# Side-chain swaps in an antibody Fv against the HslV peptidase

The surface covered by this antibody Fv was a patchwork of loops, short stretches of strand and the end of a helix, with charged side chains lying beside exposed backbone. It belongs to the peptidase subunit of the ATP-dependent protease HslVU (ClpYQ) from Pseudomonadota.

Target sequence: MTVIAWDGRTLAADKRSINSGLARTVTKIYRVGDSVVAIAGNLDQGLLMVEWVRNGCNPETFPGSQRDKDDWATVVVADANGVRSYERTPYPIAVEDKFWAAGSGRDFALAAMHLGKSAIEAVQVACVFQSDCGNGCDSYEI

Starting Fv: VH: QVQLVQSGAEVKKPGASVKVSCKAFGYTFTYHAIHWVRQAPGQGLEWVGWIRPSNGYARYAQKFQGRVTMTRDTSISTAYMELSRLRSDDTAVYYCARMDDYGINTLDSWGQGTMVTVSS VL: DIQMTQSPSSVSASVGDRVTIACQASQYIDYFVNWYQQRPGKAPQLLIYAAGNLASGVPSRFSGSGSGTDFTLTINSLQPEDFATYYCQQYYDLPRTFGGGTKLEIK

Predicted structure:
């Protein structure tokens, strides 16, 4: 449903959401202070997690998802320290790789960056081939 | 436990360069950005920029762009700030500060400061 | 650049007083404001983050509030060790910018 790409400087995401076969243009990447936050997966849950990041990432206020539901999101945070991801818990997975990607389009984005393309170019490549990625690209440089 | 130790005071003439060091102790150096902030005598605080030690990428305030270079040596856990073409209004205490890795974007540990005096 | 305007520039108060320091941003910055305390001859120390959250180890007599463009730091029951200069800092956008500072002098 999403491609997020990180090339060490820029975080980029596509803008397509599909609901019951209807594609819409949405924002999946947000500035939160001098951090940038991108959402893959359930957008409703992802927006709760963006607000949680905005309020200081307190583990005790983490917006949990229902245990037996596919209503969770991957939220990717980029800042001066690099990039990290949050999923079902308030504890992040720090990314140590030179470039990184998430979402349904990630394999295309990783291949493009492996060949030397930027995060923006990687999202564009994924949008050509991954049917549920598209509708443009938003990006922020860190 | 966390500690940032900076190099000693410097006296420079206009047009020279200065390189200030900041050695980190008590944490994994490559996990935390180092910010540089300066304070002119009797004045407030001014952000200069930050460096990411893991890969050396840096961002600078526009007013310093072209005159400042931030580097690091990960083998000795040390960050550096070099400021060139010094002017008298660059006279200030220069601080290094560690950014937290909790996502709250605070400067949670500061060095003791390095006085840089630029005078004829 | 986002300007942070702090007032007053200095204040004299007695031990036990309540002191309020104001900080105004030149544009909307949500609640992306930190407050720092700087004692004479020392580096700044974090007091408040995200406008209203106490940093670890900060006494409960300190509090912060505000959002949008207007922010305050309040010290209840002022103590002798609170003699310092206080700075707000925005981190909504780069470059990070600080207020001009408020020097708190104890009578």
């Amino acid at each position: 449903m999403t491609v997020i790409a990180w090339d060490g400087r820029t975080l980029a995401a596509d803008k397509r959401s599909i609901n019951s076969g209807l594609a819409r243009t949405v924002t999946k990447i947000y500035r939160v202070g001098d951090s940038v936050v991108a959402i893959a997966g359930n957008l409703d849950q992802g927006l709760l997690m963006v607000e949680w990041v905005r309020n200081g990432c307190n583990p005790e206020t983490f917006p949990g998802s229902q245990r037996d539901k596919d209503d969770w999101a991957t939220v990717v945070v980029a800042d001066a320290n690099g990039v990290r991801s949050y999923e079902r818990t308030p504890y992040p997975i720090a990314v140590e790789d030179k470039f990184w990607a998430a979402g349904s389009g990630r394999d295309f984005a990783l291949a493009a960056m492996h060949l030397g393309k930027s995060a923006i170019e990687a999202v564009q490549v994924a949008c050509v081939f991954q049917s549920d990625c598209g509708n443009g690209c938003d990006s922020y440089e860190i | 436990q966390v500690q940032l130790v900076q190099s000693g005071a410097e006296v420079k003439k206009p047009g020279a360069s200065v390189k200030v060091s900041c050695k980190a102790f008590g944490y994994t150096f490559t996990y935390h950005a180092i910010h540089w902030v300066r304070q002119a005598p009797g004045q407030g605080l001014e952000w200069v920029g930050w460096i990411r030690p893991s890969n050396g990428y840096a961002r600078y305030a526009q007013k310093f762009q072209g005159r400042v270079t931030m580097t690091r040596d990960t083998s000795i856990s040390t960050a550096y700030m070099e400021l060139s073409r010094l002017r008298s209004d660059d006279t200030a205490v220069y601080y290094c500060a560690r950014m937290d890795d909790y996502g709250i974007n605070t400067l949670d540990s500061w060095g003791q400061g390095t006085m840089v005096t630029v005078s004829s | 650049d986002i300007q942070m305007t702090q007032s007053p520039s200095s204040v004299s108060a007695s031990v036990g007083d309540r002191v309020t320091i104001a900080c105004q941003a030149s544009q909307y910055i949500d609640y992306f404001v930190n407050w720092y305390q700087q004692r004479p001859g020392k580096a700044p120390q974090l007091l408040i983050y995200a406008a209203g959250n106490l940093a670890s180890g900060v006494p409960s007599r300190f509090s912060g509030s505000g959002s949008g463009t207007d922010f305050t730091l309040t010290i209840n029951s002022l103590q002798p060790e609170d003699f310092a200069t206080y700075y707000c800092q925005q981190y909504y956008d780069l470059p990070r910018t600080f207020g001009g500072g408020t020097k708190l002098e104890i009578k």

All structures and binding outcomes here came from computation, and none was measured. Each variant was built on the baseline, the best design up to that point, and compared with it. Binder residues are marked VH or VL, and unmarked residues belong to the target. Numbering runs sequentially along each chain and follows no antibody scheme.

## VH A33T

VH A33T underperformed the starting design in silico. Like alanine, threonine at this CDR-H1 position rested against A80 and made a backbone hydrogen bond to N81, and it added another bond to N81. However, VH R52 lost its packing on W6, N81 and G82, suggesting that the branched side chain disturbed its neighbour.

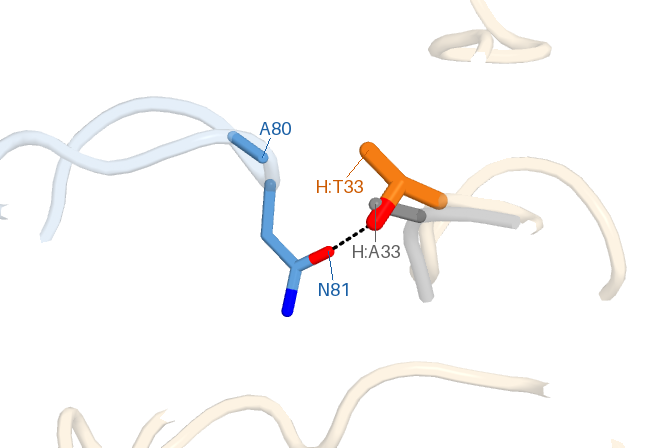
VH A33T beside A80 and N81, with the old side chain gray, the new one orange and target residues blue. Dashes in these pictures mark polar contacts in a single prediction; some don't hold up in repeat predictions, and the text doesn't count them.

## VL F32H and VL Y91R

Pairing VL F32H with VL Y91R left predicted binding about the same, and the baseline stayed. In CDR-L1, histidine kept the packing on V32 and G33, lost R54 and hydrogen-bonded to the G33 backbone. In CDR-L3, arginine retained the backbone bond to D34 while adding a salt bridge to it and a bond to the V32 backbone. The extra polar contacts may only have repaid the cost of shedding water.

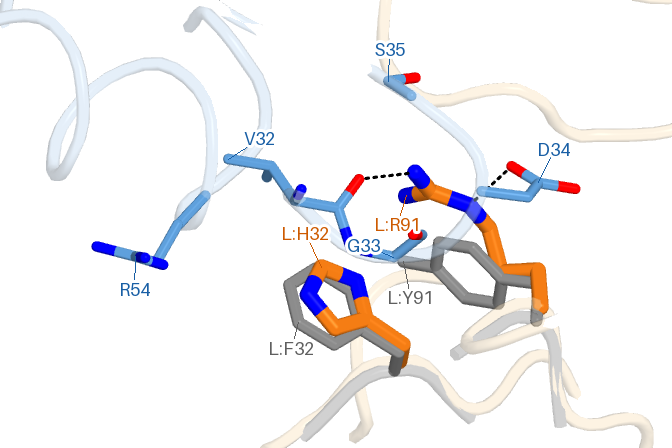
VL F32H and VL Y91R near V32, G33, D34 and R54.

## VH R52K, VL Y92F and VL R96N

The variant with VH R52K, VL Y92F and VL R96N underperformed in silico. In CDR-H2, VH R52 had packed on W6, N81 and G82 and hydrogen-bonded to the backbones of G8, D79 and A80, whereas lysine only grazed the site. VL N96 replaced a salt bridge to D34 with a hydrogen bond, and VL position 92 remained peripheral. The lost VH network was a likely cause, though the swaps were not separated.

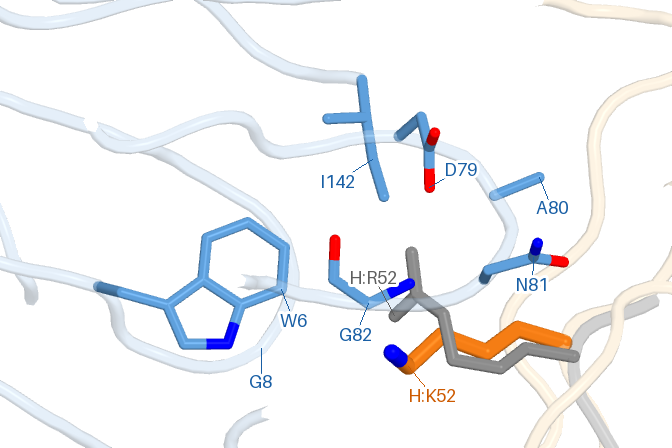
VH R52K among W6, G8, D79, A80, N81 and G82.

## VH H32N and VL Y92D

Together, VH H32N and VL Y92D outperformed the baseline in silico, and both were carried forward. VH position 32 only brushed N81 before and after. The visible change was in CDR-L3, where a loosely placed tyrosine gave way to an aspartate whose backbone bonded to R31 and D34. The smaller residue may have let the loop settle closer.

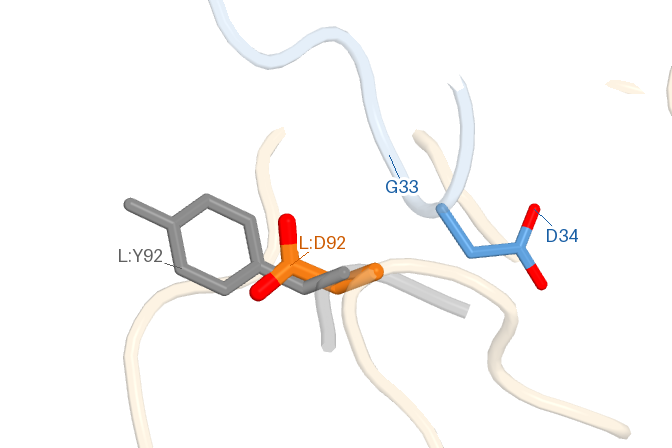
VL Y92D beside G33 and D34.

## VL Y91F

VL Y91F made no appreciable computed difference and was not kept. Both residues bonded to D34 backbone to backbone, an interaction that does not need the tyrosine hydroxyl.

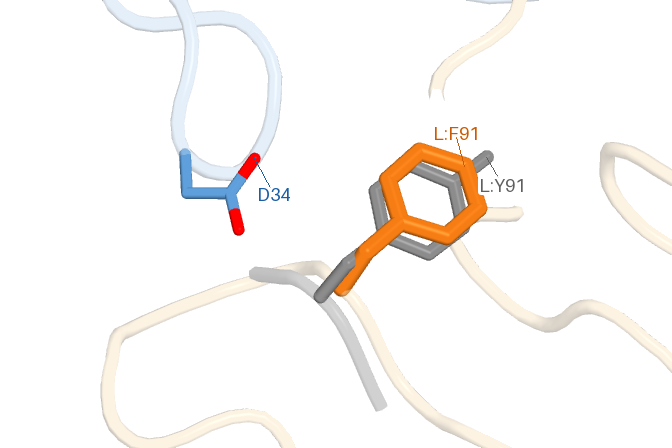
VL Y91F next to D34.

## VL D92Q

With VL D92Q, the design ran level with the baseline in silico, so aspartate stayed. Glutamine kept the backbone bond to R31 and lost the one to D34. A negative charge here appeared dispensable in this background.

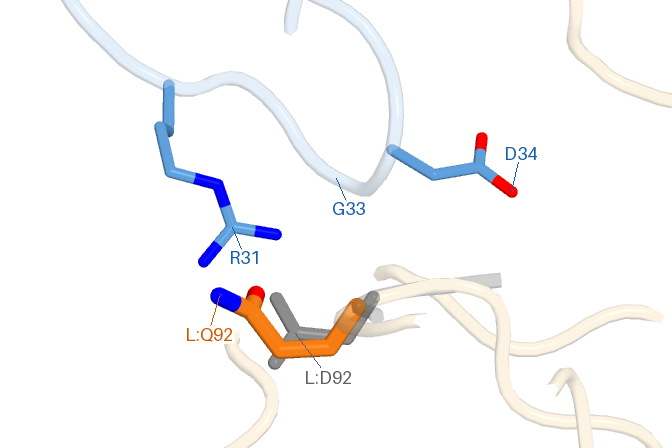
VL D92Q with R31, G33 and D34.

## VH W50Y, VH R52F and VH Y57V

Combining VH W50Y, VH R52F and VH Y57V gave a variant that underperformed heavily in silico. In the baseline, VH W50 lay against A80 and I142, VH R52 held its backbone network, and VH Y57 contacted R9, E141 and I142. The variant could not be placed reliably on the target, so its contacts offered no explanation.

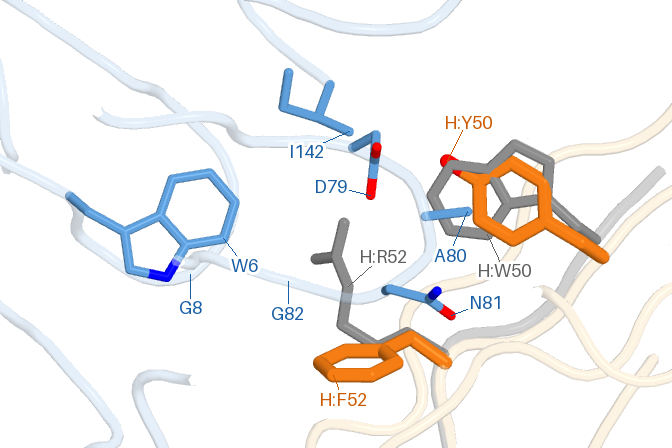
VH R52F and VH W50Y with W6, G8, D79, A80 and I142.

## VL F32D

VL F32D underperformed the baseline in silico. Aspartate gained a hydrogen bond to the G33 backbone but gave up the ring's packing on V32, G33 and R54, and VH R52 slipped from N81 and G82. Histidine had made that same bond while keeping most of the packing, so this patch seemed to prefer a ring.

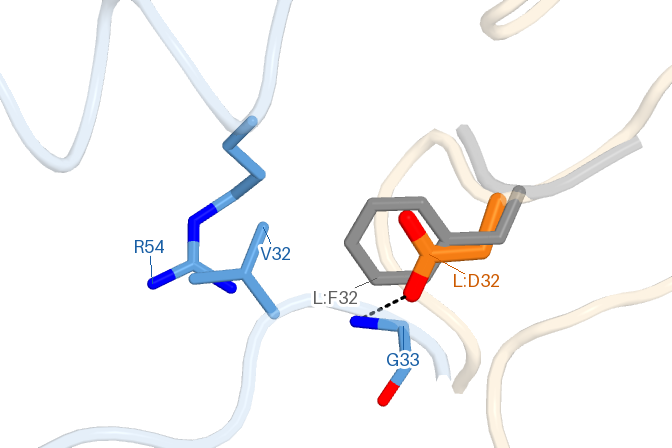
VL F32D facing V32, G33 and R54.

## VH D100S, VL Y91F and VL R96N

The swaps VH D100S, VL Y91F and VL R96N roughly matched the baseline in silico and were set aside. The first two preserved backbone bonds to N81 and D34, respectively. The third again traded the D34 salt bridge for a hydrogen bond. Its tolerance here strengthened the suspicion that VH R52K had caused the earlier decline.

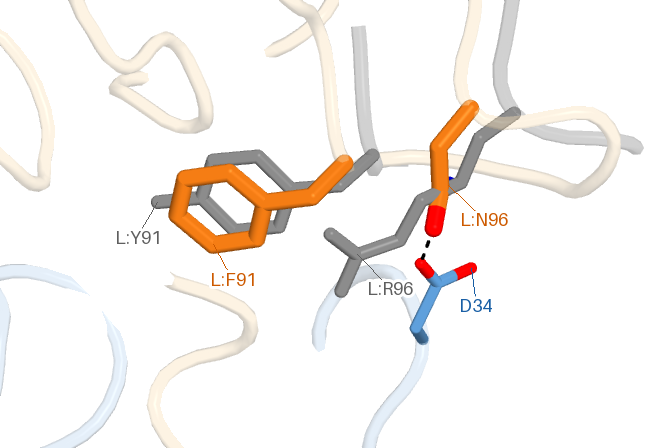
VL Y91F and VL R96N around D34.

## VL Y31N

VL Y31N outperformed in silico and became part of the baseline. By this stage the CDR-L1 tyrosine barely reached target N55, whereas asparagine hydrogen-bonded to it. A short amide probably suited this polar helix end better, even though VH N105 lost its bond to S35.

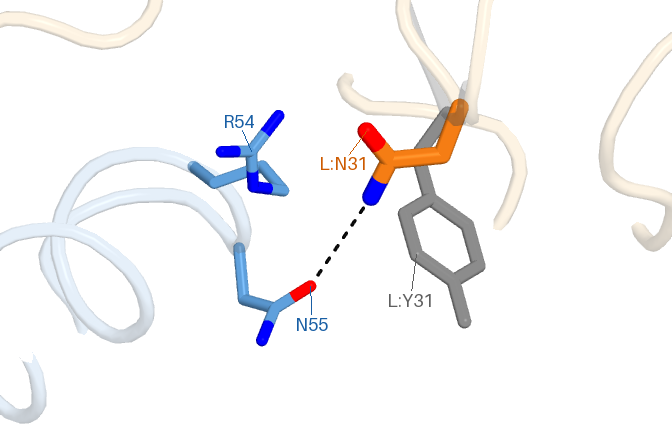
VL Y31N beside target R54 and N55.

## VH Y57R, VH D101F and VL D93E

The variant carrying VH Y57R, VH D101F and VL D93E outperformed in silico, and all three swaps were kept. In CDR-H3, VH D101 had lacked a steady partner, while phenylalanine packed on R84, P92 and A94 and made a backbone bond to R84. Its neighbour VH Y102 gained contacts with C57 and Y86.

VH R57 kept the tyrosine's packing on R9 and I142 and bonded to the I142 backbone, although it put a positive charge near R9. VL E93 lost the aspartate's salt bridge to R31. The added CDR-H3 packing was a plausible source of the gain, but no variant isolated it.

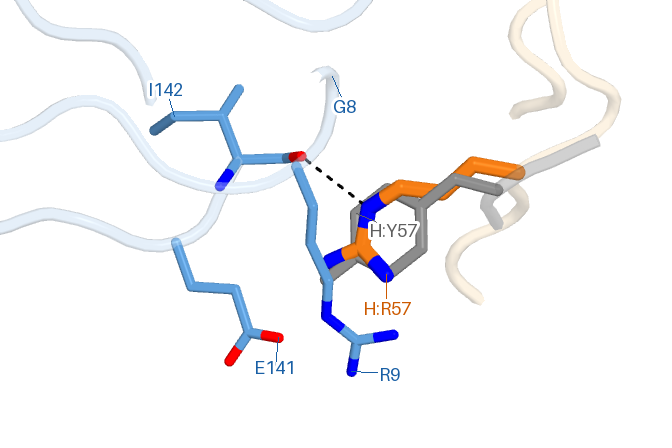
VH Y57R near G8, R9, E141 and I142.

## VH S54Y, VL Y91K and VL D92Q

With VH S54Y, VL Y91K and VL D92Q, the design underperformed by a wide margin in silico. VH Y54 reached the E96 backbone, but VH R52 lost hold of W6 and G8. VL K91 gave up packing on G33, and VL Q92 lost the backbone bond and salt bridge that aspartate now made with R31. Glutamine had been tolerated earlier, so the other swaps or the changed background probably mattered.

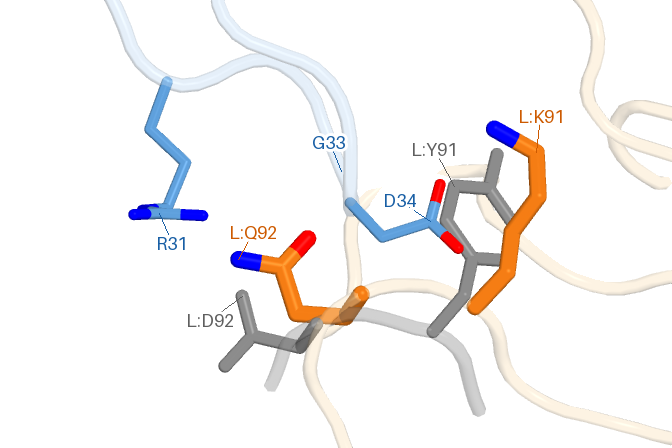
VL D92Q and VL Y91K alongside R31, G33 and D34.

## VH I104L and VL F32Y

VH I104L with VL F32Y came out about even in silico, leaving the baseline in place. Leucine covered G56 and C57 as isoleucine had. Tyrosine preserved the ring's packing on V32 and G33 and added a hydrogen bond to R54, with no evident net benefit.

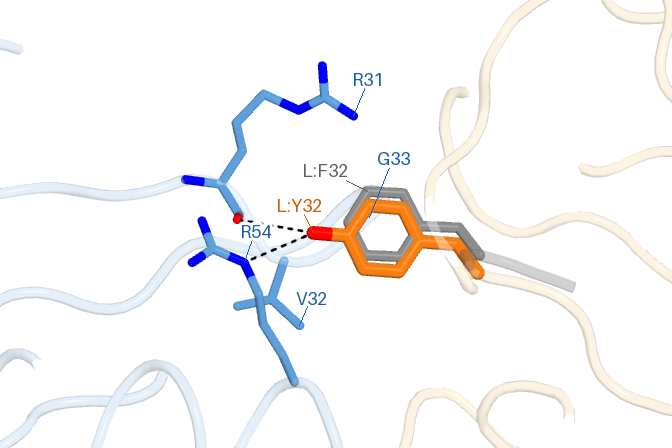
VL F32Y near R31, V32, G33 and R54.

## VH R52W, VH I104V and VL R96N

The combination of VH R52W, VH I104V and VL R96N underperformed severely in silico. Tryptophan packed on A80, N81 and G82 and bonded to the N81 backbone, but lost arginine's bonds to the backbones of G8, D79, A80 and I142. Valine no longer reached C57, and VL N96 again gave up the D34 salt bridge.

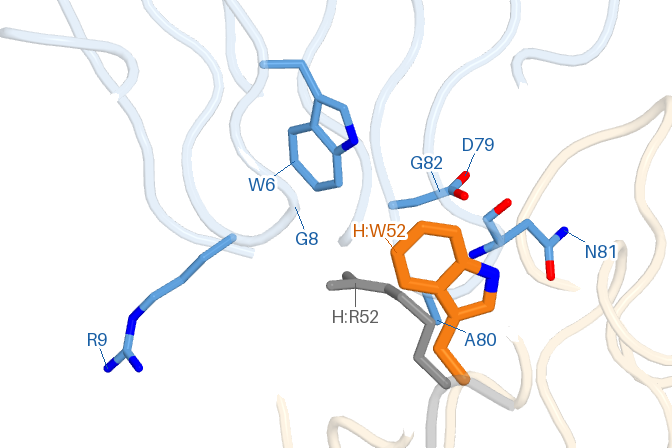
VH R52W with W6, G8, D79, A80, N81 and G82.

## VH N32H and VH I104F

Predicted binding held steady with VH N32H and VH I104F, and neither was adopted. The restored histidine skimmed N81 as asparagine had, hinting that VL Y92D had supplied the earlier gain. Phenylalanine kept G56 and exchanged C57 for V32, S35 and V53, so this site appeared to have room for different hydrophobic shapes.

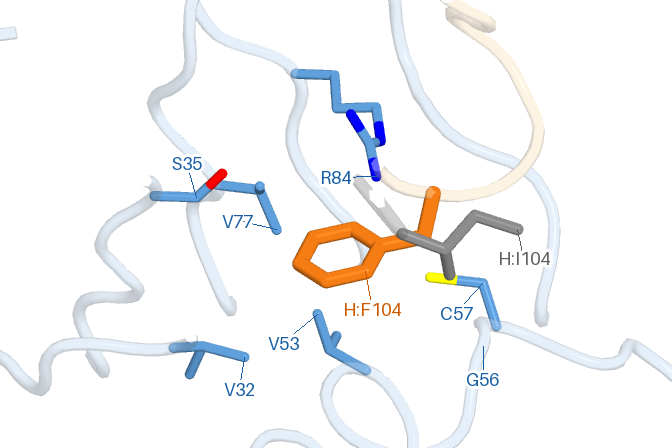
VH I104F among V32, S35, V53, G56 and C57.

## VH R52L and VH R59F

VH R52L plus VH R59F greatly underperformed the baseline in silico. Leucine, whose side chain cannot donate hydrogen bonds, retained only packing on N81. VH R59 had made just glancing contact with E141 and I142, and phenylalanine found no steady partner, so VH position 52 was the likelier cause.

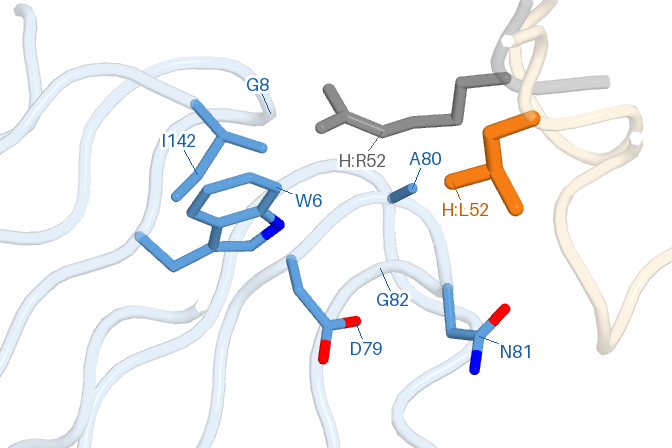
VH R52L amid W6, G8, D79, A80, N81 and I142.

## VH R52W

On its own, VH R52W underperformed sharply in silico. Tryptophan packed on W6, A80, N81 and G82 and bonded to the N81 backbone, yet arginine's backbone network was gone. Bulk apparently could not replace a guanidinium group, which can donate hydrogen bonds to several carbonyls at once.

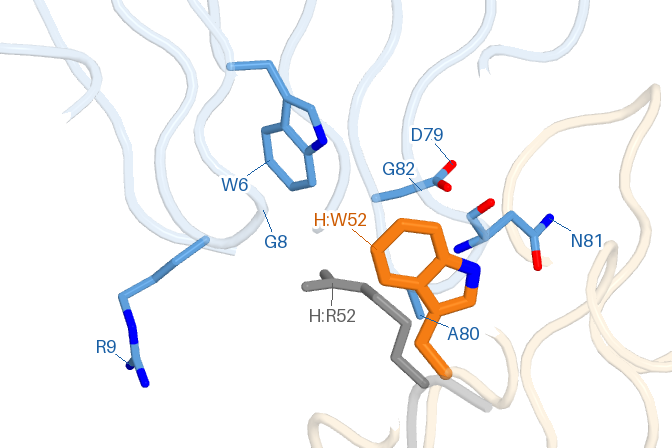
VH R52W beside W6, G8, R9 and the loop from D79 to G82.

## What this target wants from a binder

The best design carried VH H32N, VH Y57R, VH D101F, VL Y31N, VL Y92D and VL D93E. It far outperformed the start in silico, with a confidently predicted interface.

Final Fv: VH: QVQLVQSGAEVKKPGASVKVSCKAFGYTFTYNAIHWVRQAPGQGLEWVGWIRPSNGRARYAQKFQGRVTMTRDTSISTAYMELSRLRSDDTAVYYCARMDFYGINTLDSWGQGTMVTVSS VL: DIQMTQSPSSVSASVGDRVTIACQASQYIDNFVNWYQQRPGKAPQLLIYAAGNLASGVPSRFSGSGSGTDFTLTINSLQPEDFATYYCQQYDELPRTFGGGTKLEIK

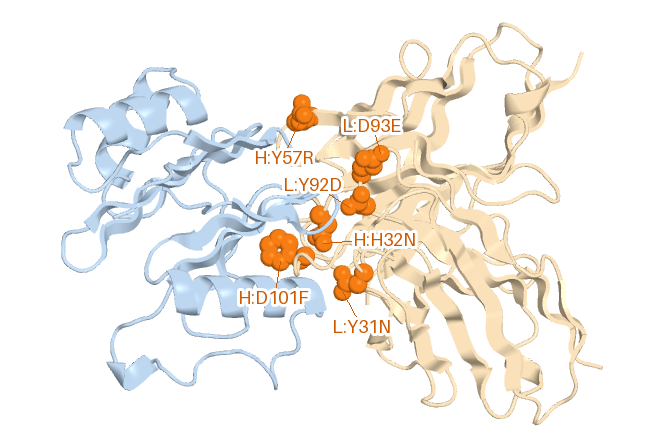
The whole final complex, with the target pale blue, the binder pale orange and side chains that differ from the start as orange spheres.

Above all, the predictions favored arginine at VH 52, bonded to the backbones of G8, D79, A80 and I142. Every variant that replaced it underperformed, although only tryptophan was tested alone. Nearby, alanine was preferred to threonine at VH 33, and VH W50 and VH M99 packed against A80. The best design also placed an aromatic ring at VH 101, against R84, P92 and A94, and a hydrophobic residue at VH 104.

On VL, the predictions favored a ring at position 32 over V32 and G33, asparagine over tyrosine at position 31, and probably a polar residue at position 92 near R31. Positions that bonded mainly through backbone tolerated modest swaps, and the salt bridge to D34 appeared optional.

The predictions argued against replacing or crowding VH R52, against aspartate at VL 32, and against accepting a new hydrogen bond at the cost of the main packing around it.